Reading a nanobody interface on a BLUF domain

A tryptophan on a helix near the C-terminus was the landmark of this site, with charged strands and a long loop close by. The target was a BLUF domain-containing protein from Puniceibacterium, possibly just one domain of it, and the binder was a 122-residue nanobody.

Target sequence: MSHLRLIYASRPFGFDPGTLNGVLLDSRRCNLRDDITGALITRADLFLQLLEGPPDKVNAAYDRIRRDDRHIEIRELVRRDADTRLFAGWAMRDDPARSWLWSREELAAGALDTASESEVEAVFVRVWREALN

Starting nanobody: QVQLVESGGGSVQPGESLRLSCQASGRISSFQAMAWYRQAPGKQRELVARIFDPSLTEYGDSAWGRFTISRDNTRNTVYLQMTSLNVEDTAVYYCNGLYVGRFNPDDMEDYWGRGTQVTVSS

Folding the sequences together gives this model.
């Protein structure tokens, strides 16, 4: 069974715990309904999110995400078919950004412009591996 | 229950290549990841390679640059292509499948094959 895997980055608009909790609640509810699984990596200057599921549902979710005013500068990084789900256990796993992720300075210098799809996916593989241990 | 059966092991000389196969009794796409591990005598089992899908793989330090993991969903088979083998690659090689329940991370289970012996000797 084929899924759409989509990864995007954005900049939170007004990052605070209440805003993040609202994003997670909305995401989890919609994702359970739509058979979407994924993870959201968070930092004050960065949302980095992976969505996996039925293509029509993932595309609809991404359309809603692009219209959501809780973040700006939305940027698609990966869009491809995948045979498996990297975060099958979660409607939306949330993870604070780790020290090994791109720094604020690296992002400002254009790190996402030069990152390959493999490098972006490798971030989520590492989060997955660290979460299982 | 899904069963995993390894094949393709054997004895080879240093520098030679060998291809291991892992046949699953069920659909390998139902696993979140498939992997090859190995265990040499007196050592702990170590990751050789893992595959999530055809374009998303990772390798253990001992395999980097020499081994390639791949999968064929229509044959329900995972492969390990080994090249430039040396004596230190002598081990039993195990196929592994990791199942994770949808929306239930506590529903996690490792499936293991019985292993296939690889012996590299001059």
């Amino acid at each position: 069974m084929s899924h759409l895997r989509l990864i995007y980055a954005s900049r939170p608009f007004g990052f605070d715990p209440g805003t993040l909790n609202g994003v997670l609640l909305d995401s989890r509810r919609c994702n359970l309904r739509d058979d979407i699984t994924g993870a959201l990596i968070t930092r004050a200057d960065l949302f980095l999110q992976l969505l996996e599921g039925p293509p029509d549902k993932v595309n609809a979710a991404y359309d809603r995400i692009r219209r959501d005013d809780r973040h700006i500068e939305i940027r698609e990084l990966v869009r491809r078919d995948a045979d498996t789900r990297l975060f099958a256990g979660w409607a939306m796993r949330d993870d604070p950004a780790r020290s090994w992720l791109w720094s604020r300075e690296e992002l400002a210098a254009g790190a996402l412009d030069t990152a390959s799809e493999s490098e972006v996916e490798a971030v989520f593989v590492r989060v997955w591996r660290e979460a299982l241990n | 229950q899904v069963q995993l059966v390894e094949s393709g092991g054997g004895s080879v000389q240093p520098g030679e290549s060998l291809r291991l196969s892992c046949q699953a009794s069920g659909r390998i796409s139902s696993f979140q990841a498939m992997a090859w591990y190995r265990q040499a005598p007196g050592k702990q089992r170590e990751l050789v390679a893992r595959i999530f899908d055809p374009s998303l793989t990772e390798y253990g330090d001992s395999a980097w640059g020499r081994f390639t993991i791949s999968r064929d969903n229509t044959r329900n088979t995972v492969y390990l292509q080994m090249t430039s083998l040396n004596v230190e690659d002598t081990a039993v090689y195990y196929c592994n499948g990791l199942y994770v329940g949808r929306f239930n991370p506590d529903d996690m289970e490792d499936y293991w094959g019985r292993g296939t012996q690889v012996t590299v000797s001059s």

All structures and outcomes here were computed, and none was measured in an assay. Numbering runs sequentially along each chain and follows no antibody scheme.

In the starting model, the landmark tryptophan, target W128, was surrounded by binder Q32, R50, F52 and L98. The binder's CDR2 also reached target R5 and R80 on the strands, while CDR3 lay along the target loops around D35 and G89. Each variant was built on the baseline, meaning the best design up to that point, and compared with it. Mutations always refer to the binder.

Variant 1. With D53Q+L56N, predicted binding came out far weaker than for the baseline. In CDR2, D53 had formed salt bridges with target R5 and R80, and L56 had rested against target E121 and V125. The mutations removed a negative charge beside arginines and put a polar amide beside a valine. Either could have been costly, but the variant had no reliable pose in which to inspect new contacts.

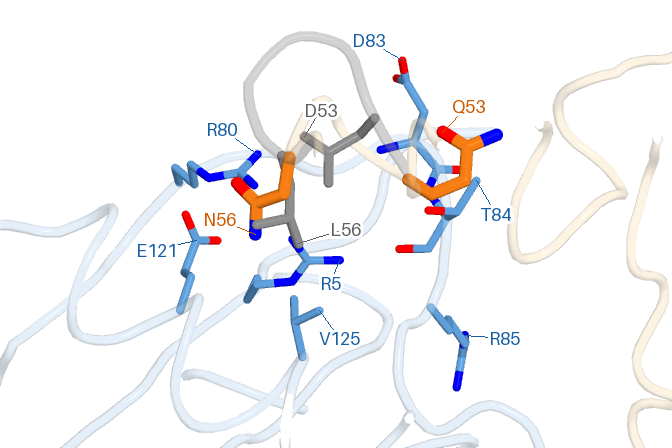
D53Q+L56N laid onto the earlier design's pose near target R5, R80, E121 and V125, with old side chains gray, new ones orange and target residues blue. These views use one predicted model apiece and draw its polar contacts as dashes; the text follows the consensus of the predictions, so the two can differ.

Variant 2. Once R50K+D53M was in the sequence, predicted affinity was much lower. Binder R50 had lain against target W128, and lysine keeps its charge but lacks the flat guanidinium group that suits an aromatic ring. Methionine at 53 offered the target arginines no charge at all. No dependable complex emerged, so both explanations remained inferences.

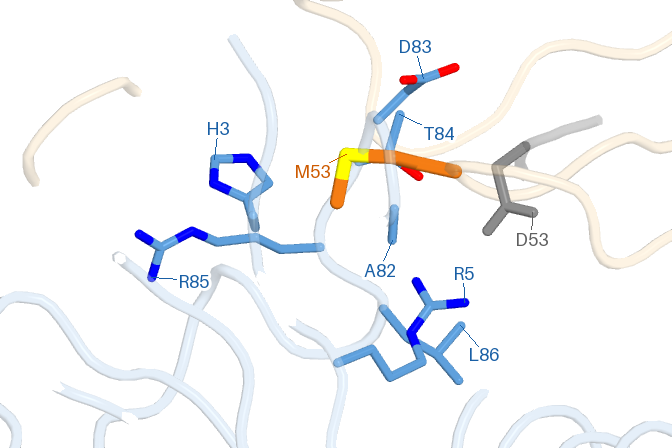
D53M laid onto the earlier design's pose, near target R5, D83 and T84.

Variant 3. What S55W+R102H+P105L did to predicted binding was weaken it. In CDR2, a hydrogen bond from S55 to target R80 gave way to tryptophan packing on R80 and D81. In CDR3, the salt bridge from R102 to target D35 became a hydrogen bond, while L105 covered target G89 and W90 as proline had. Binder D53 also lost its bridge to R80, and binder N104 its backbone bond to G89. The added bulk apparently did not repay the polar losses.

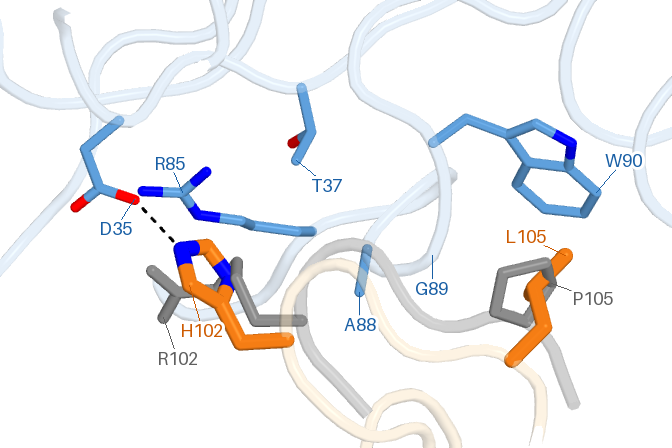
R102H+P105L, with target D35, R85, G89 and W90.

Variant 4. With D53Y+N104Q, binding was predicted to be far weaker. Tyrosine put a large neutral ring where aspartate had paired with target R5 and R80. In CDR3, N104 had bonded to target G89 through its backbone, which glutamine could in principle also do. That made position 53 the likelier cause, although the pose was too uncertain to check.

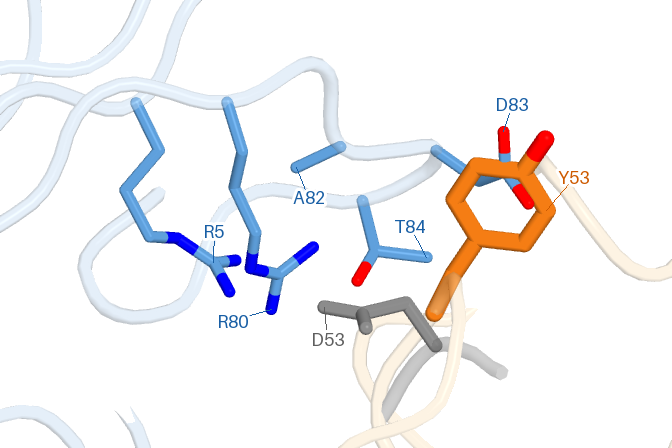
D53Y laid onto the earlier design's pose, near target R5 and R80.

Variant 5. Once R50V+E58R was in place, computed affinity fell steeply, and the model found no convincing pose. Valine was probably too short to replace R50 against target W128. Binder E58, also in CDR2, had made a salt bridge with target R129, so arginine there would be expected to turn attraction into repulsion.

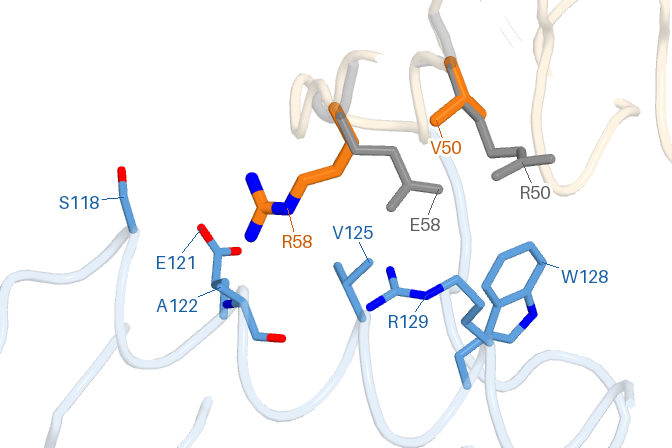
R50V+E58R laid onto the earlier design's pose, near target V125, W128 and R129.

Variant 6. The effect of G101P+P105A was to strengthen predicted binding, and this variant became the baseline. Both mutations lay in CDR3. P101 only grazed target A88 and G89, as glycine had. A105 kept the packing on target G89 and W90 and added a backbone hydrogen bond with G89. Alanine has the backbone NH that proline lacks, which may explain the new bond, while P101 may have stiffened the loop. Their contributions were not separated.

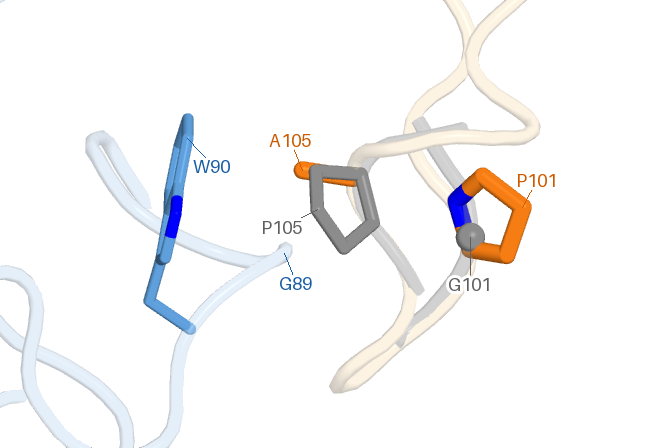
G101P+P105A, with target G89 and W90.

Variant 7. With F52Y+R102Q, modelled binding came out weaker. In CDR2, Y52 kept the backbone bond to target T84 and the packing on L86 and V125, but lost the contact F52 had made with target W128. Binder R50 also left W128 and sat near the like-charged target R129, and binder M108 left target L132. Q102 reduced the salt bridge with target D35 to a hydrogen bond. A hydroxyl may have fitted the hydrophobic patch poorly, though the lost charge could equally have mattered.

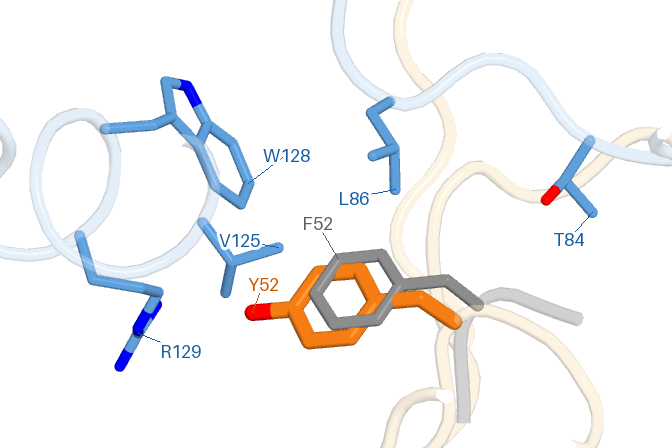
F52Y, with target T84, L86, V125 and W128.

Variant 8. Once D53E+E58D+F103R was introduced, predicted affinity was far lower. The acidic swaps kept their salt bridges, E53 with target R5 and R80 and D58 with target R129, and both added contacts. In CDR3, however, F103 had nestled among target L32, D35, I36, T37, W90 and A91, with a backbone bond to A88. R103 gave all this up for a salt bridge with D35, near the like-charged target R85. Losing the ring was the most plausible cause, although it was not tested alone.

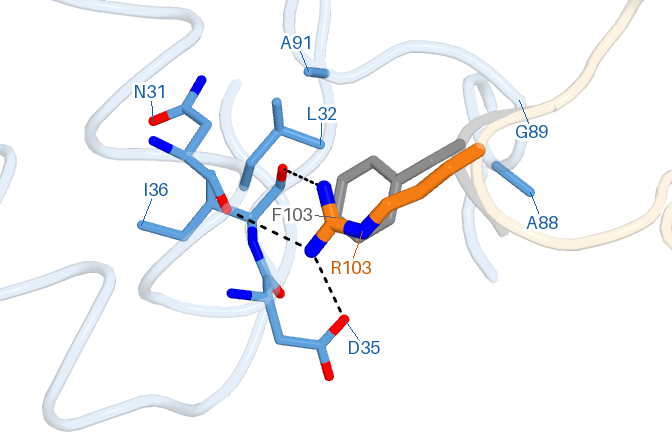
F103R, with target L32, D35, I36, A88 and A91.

Variant 9. What D53G+P54K+S55H did to computed binding was weaken it greatly. Glycine abolished the bridges to target R5 and R80, and H55 merely brushed R80 where serine had bonded to it. K54 gained a backbone bond to target D83, but binder F52 lost its own to target T84. This stretch of CDR2 had gone from negative to positive beside target arginines, a likely reason for the drop.

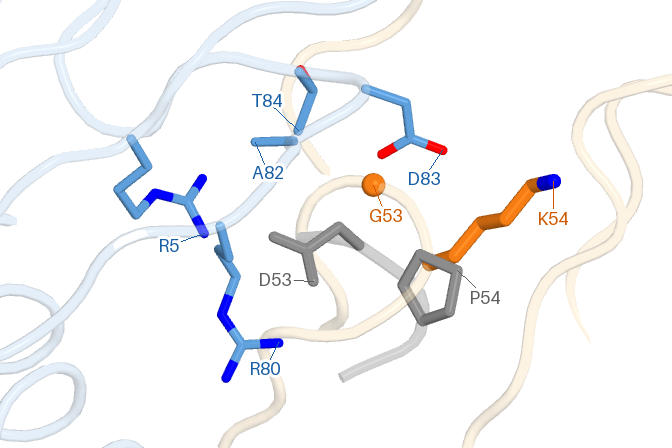
D53G+P54K, with target R5, R80, D83 and T84.

Variant 10. With P54A+M108R, predicted binding came out about equal to that of the baseline, which was retained. P54 had scarcely reached target D83, and alanine made no lasting contact. In CDR3, R108 leaned on target L132 as methionine had, presumably through the nonpolar part of its side chain. Binder Q32 gained hydrogen bonds to target R85 and W128, with no net benefit.

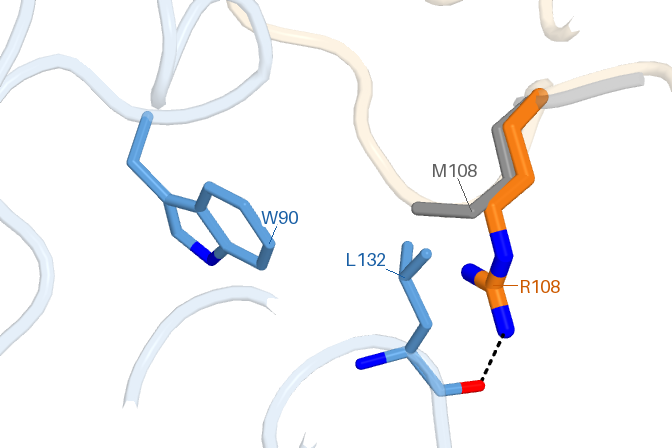
M108R, with target W90 and L132.

Variant 11. Once F103R+A105P was in the sequence, expected affinity was much lower, and no trustworthy pose remained. Arginine again replaced the ring that had sat between target L32 and W90. Proline probably removed the backbone bond from A105 to target G89. Since the starting design had held a pose with P105, suspicion fell mainly on R103.

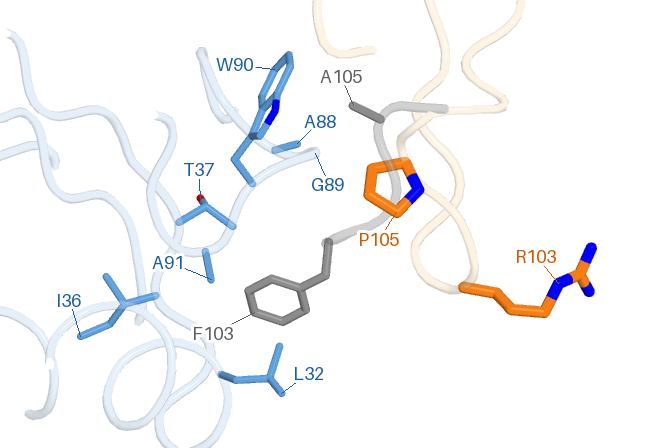
F103R+A105P laid onto the earlier design's pose, near target L32, I36, G89 and W90.

Variant 12. F31I+F103Y left predicted binding about as it was, and neither mutation was kept at this point. In CDR1, F31 had made only glancing contact with target T84, and isoleucine made no steady contact. Y103 preserved most of the ring's packing and added hydrogen bonds to the backbone of target N31 and I36. Those gains may have been offset elsewhere, since binder D53 lost its bridge to target R80 and binder Q32 its packing on target L86.

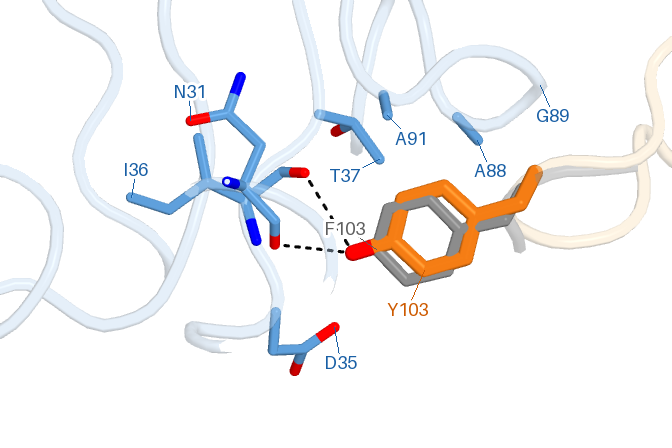
F103Y, with target N31, I36, T37 and A91.

Variant 13. With S55D+A105K, binding was predicted to be weaker. D55 turned the hydrogen bond with target R80 into a salt bridge, and K105 kept the contacts alanine had made with target G89 and W90. Binder N104, however, lost its backbone bond to G89, as it had in the variant carrying L105. A long side chain at 105 may have disturbed the neighboring backbone, though a cost from D55 could not be excluded.

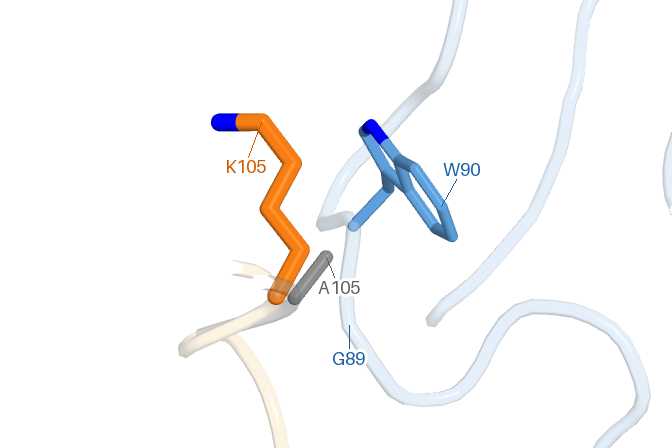
A105K, with target G89 and W90.

Variant 14. Once R27F+D53Q was in place, predicted affinity was far lower. Position 27, in CDR1, had no steady contact with the target before or after. Q53 managed only a hydrogen bond to target R5 in place of the salt bridges with R5 and R80. This was the clearest evidence that position 53 needed its charge, though an indirect effect of R27F remained possible.

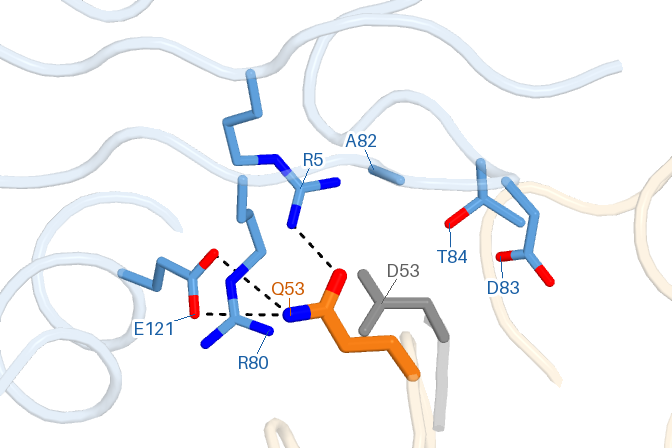
D53Q, with target R5 and R80.

Variant 15. What S29T+P54A+F103Y did to predicted binding was strengthen it, and all three mutations entered the baseline. Y103 again bonded to the backbone of target N31 and I36 while keeping its ring packed. In CDR1, T29 skimmed target D83 and T84 as serine had, and A54 made no lasting contact. Binder S55 lost its bond to target R80. The tyrosine was the most visible gain, but F103Y and P54A had each appeared in a neutral variant, so the contacts did not fully explain the result.

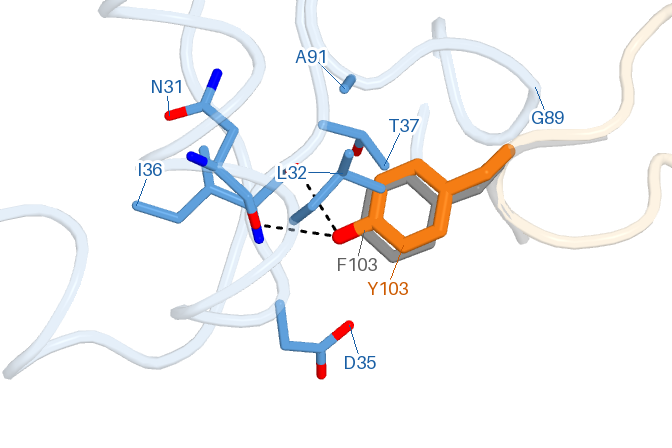
F103Y, with target N31, L32, I36 and A91.

Variant 16. With A33S+E58D, modelled binding came out stronger, and the pair was carried forward. In CDR1, S33 lightly touched target W128, where alanine had made no steady contact. D58 kept the salt bridge with target R129 and also packed against V125 and R129, while binder Q32 lost some contact with target L86 and A88. The shorter acid may have sat more snugly on the helix. It had made the same contacts in variant 8, where the accompanying mutations probably masked any benefit.

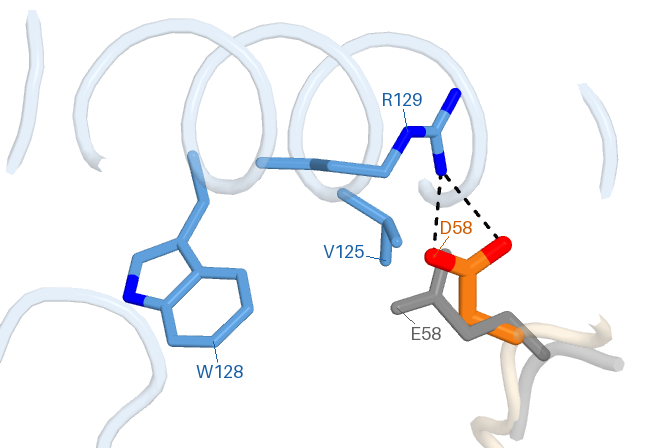
E58D, with target V125, W128 and R129.

Variant 17. Once F52I+Y103H was in the sequence, predicted affinity was lower. I52 kept its contacts with target T84 and L86 but no longer reached V125 or W128. H103 lost the bond to target N31 and the packing on I36 and W90, and binder D53 lost its bridge to target R80. Both new side chains were smaller and probably filled their sites less well.

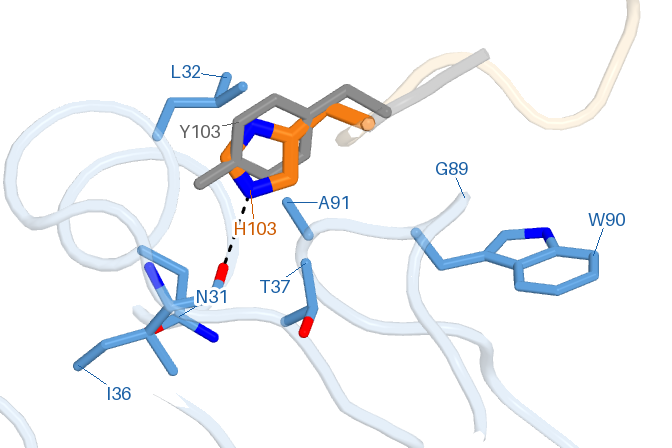
Y103H, with target N31, L32, I36 and W90.

The best design overall was variant 16, which differed from the start by S29T+A33S+P54A+E58D+G101P+F103Y+P105A. Its predicted binding was far stronger than that of the starting nanobody, and its interface was modelled with confidence.

Final nanobody: QVQLVESGGGSVQPGESLRLSCQASGRITSFQSMAWYRQAPGKQRELVARIFDASLTDYGDSAWGRFTISRDNTRNTVYLQMTSLNVEDTAVYYCNGLYVPRYNADDMEDYWGRGTQVTVSS

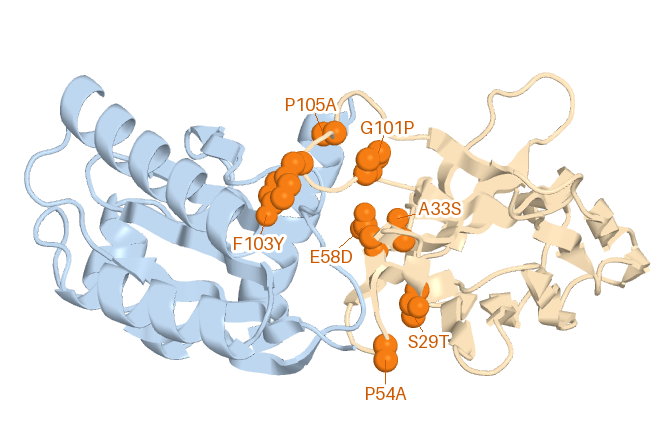
The whole final complex, with the target pale blue, the binder pale orange and the side chains that differ from the start as orange spheres.

The predictions favored a binder with aromatic anchors in both CDR2 and CDR3. At binder position 52 they favored phenylalanine, spanning target L86, V125 and W128, with R50 also against W128. At 103 they favored phenylalanine or tyrosine between target L32 and W90, with tyrosine adding bonds to the target backbone. Around these anchors the preferred charges complemented the target: aspartate at 53 for target R5 and R80, an acid at 58 for target R129, and arginine at 102 for target D35. A small residue with a free backbone NH suited position 105, beside target G89, while 54 and 108 seemed more tolerant.

Because mutations always came in groups, these preferences were inferences. The changes the predictions argued against were removing the acid at 53, reversing the charge at 58, neutralizing 102, placing a long side chain at 105, shrinking either aromatic anchor, and putting arginine at 103.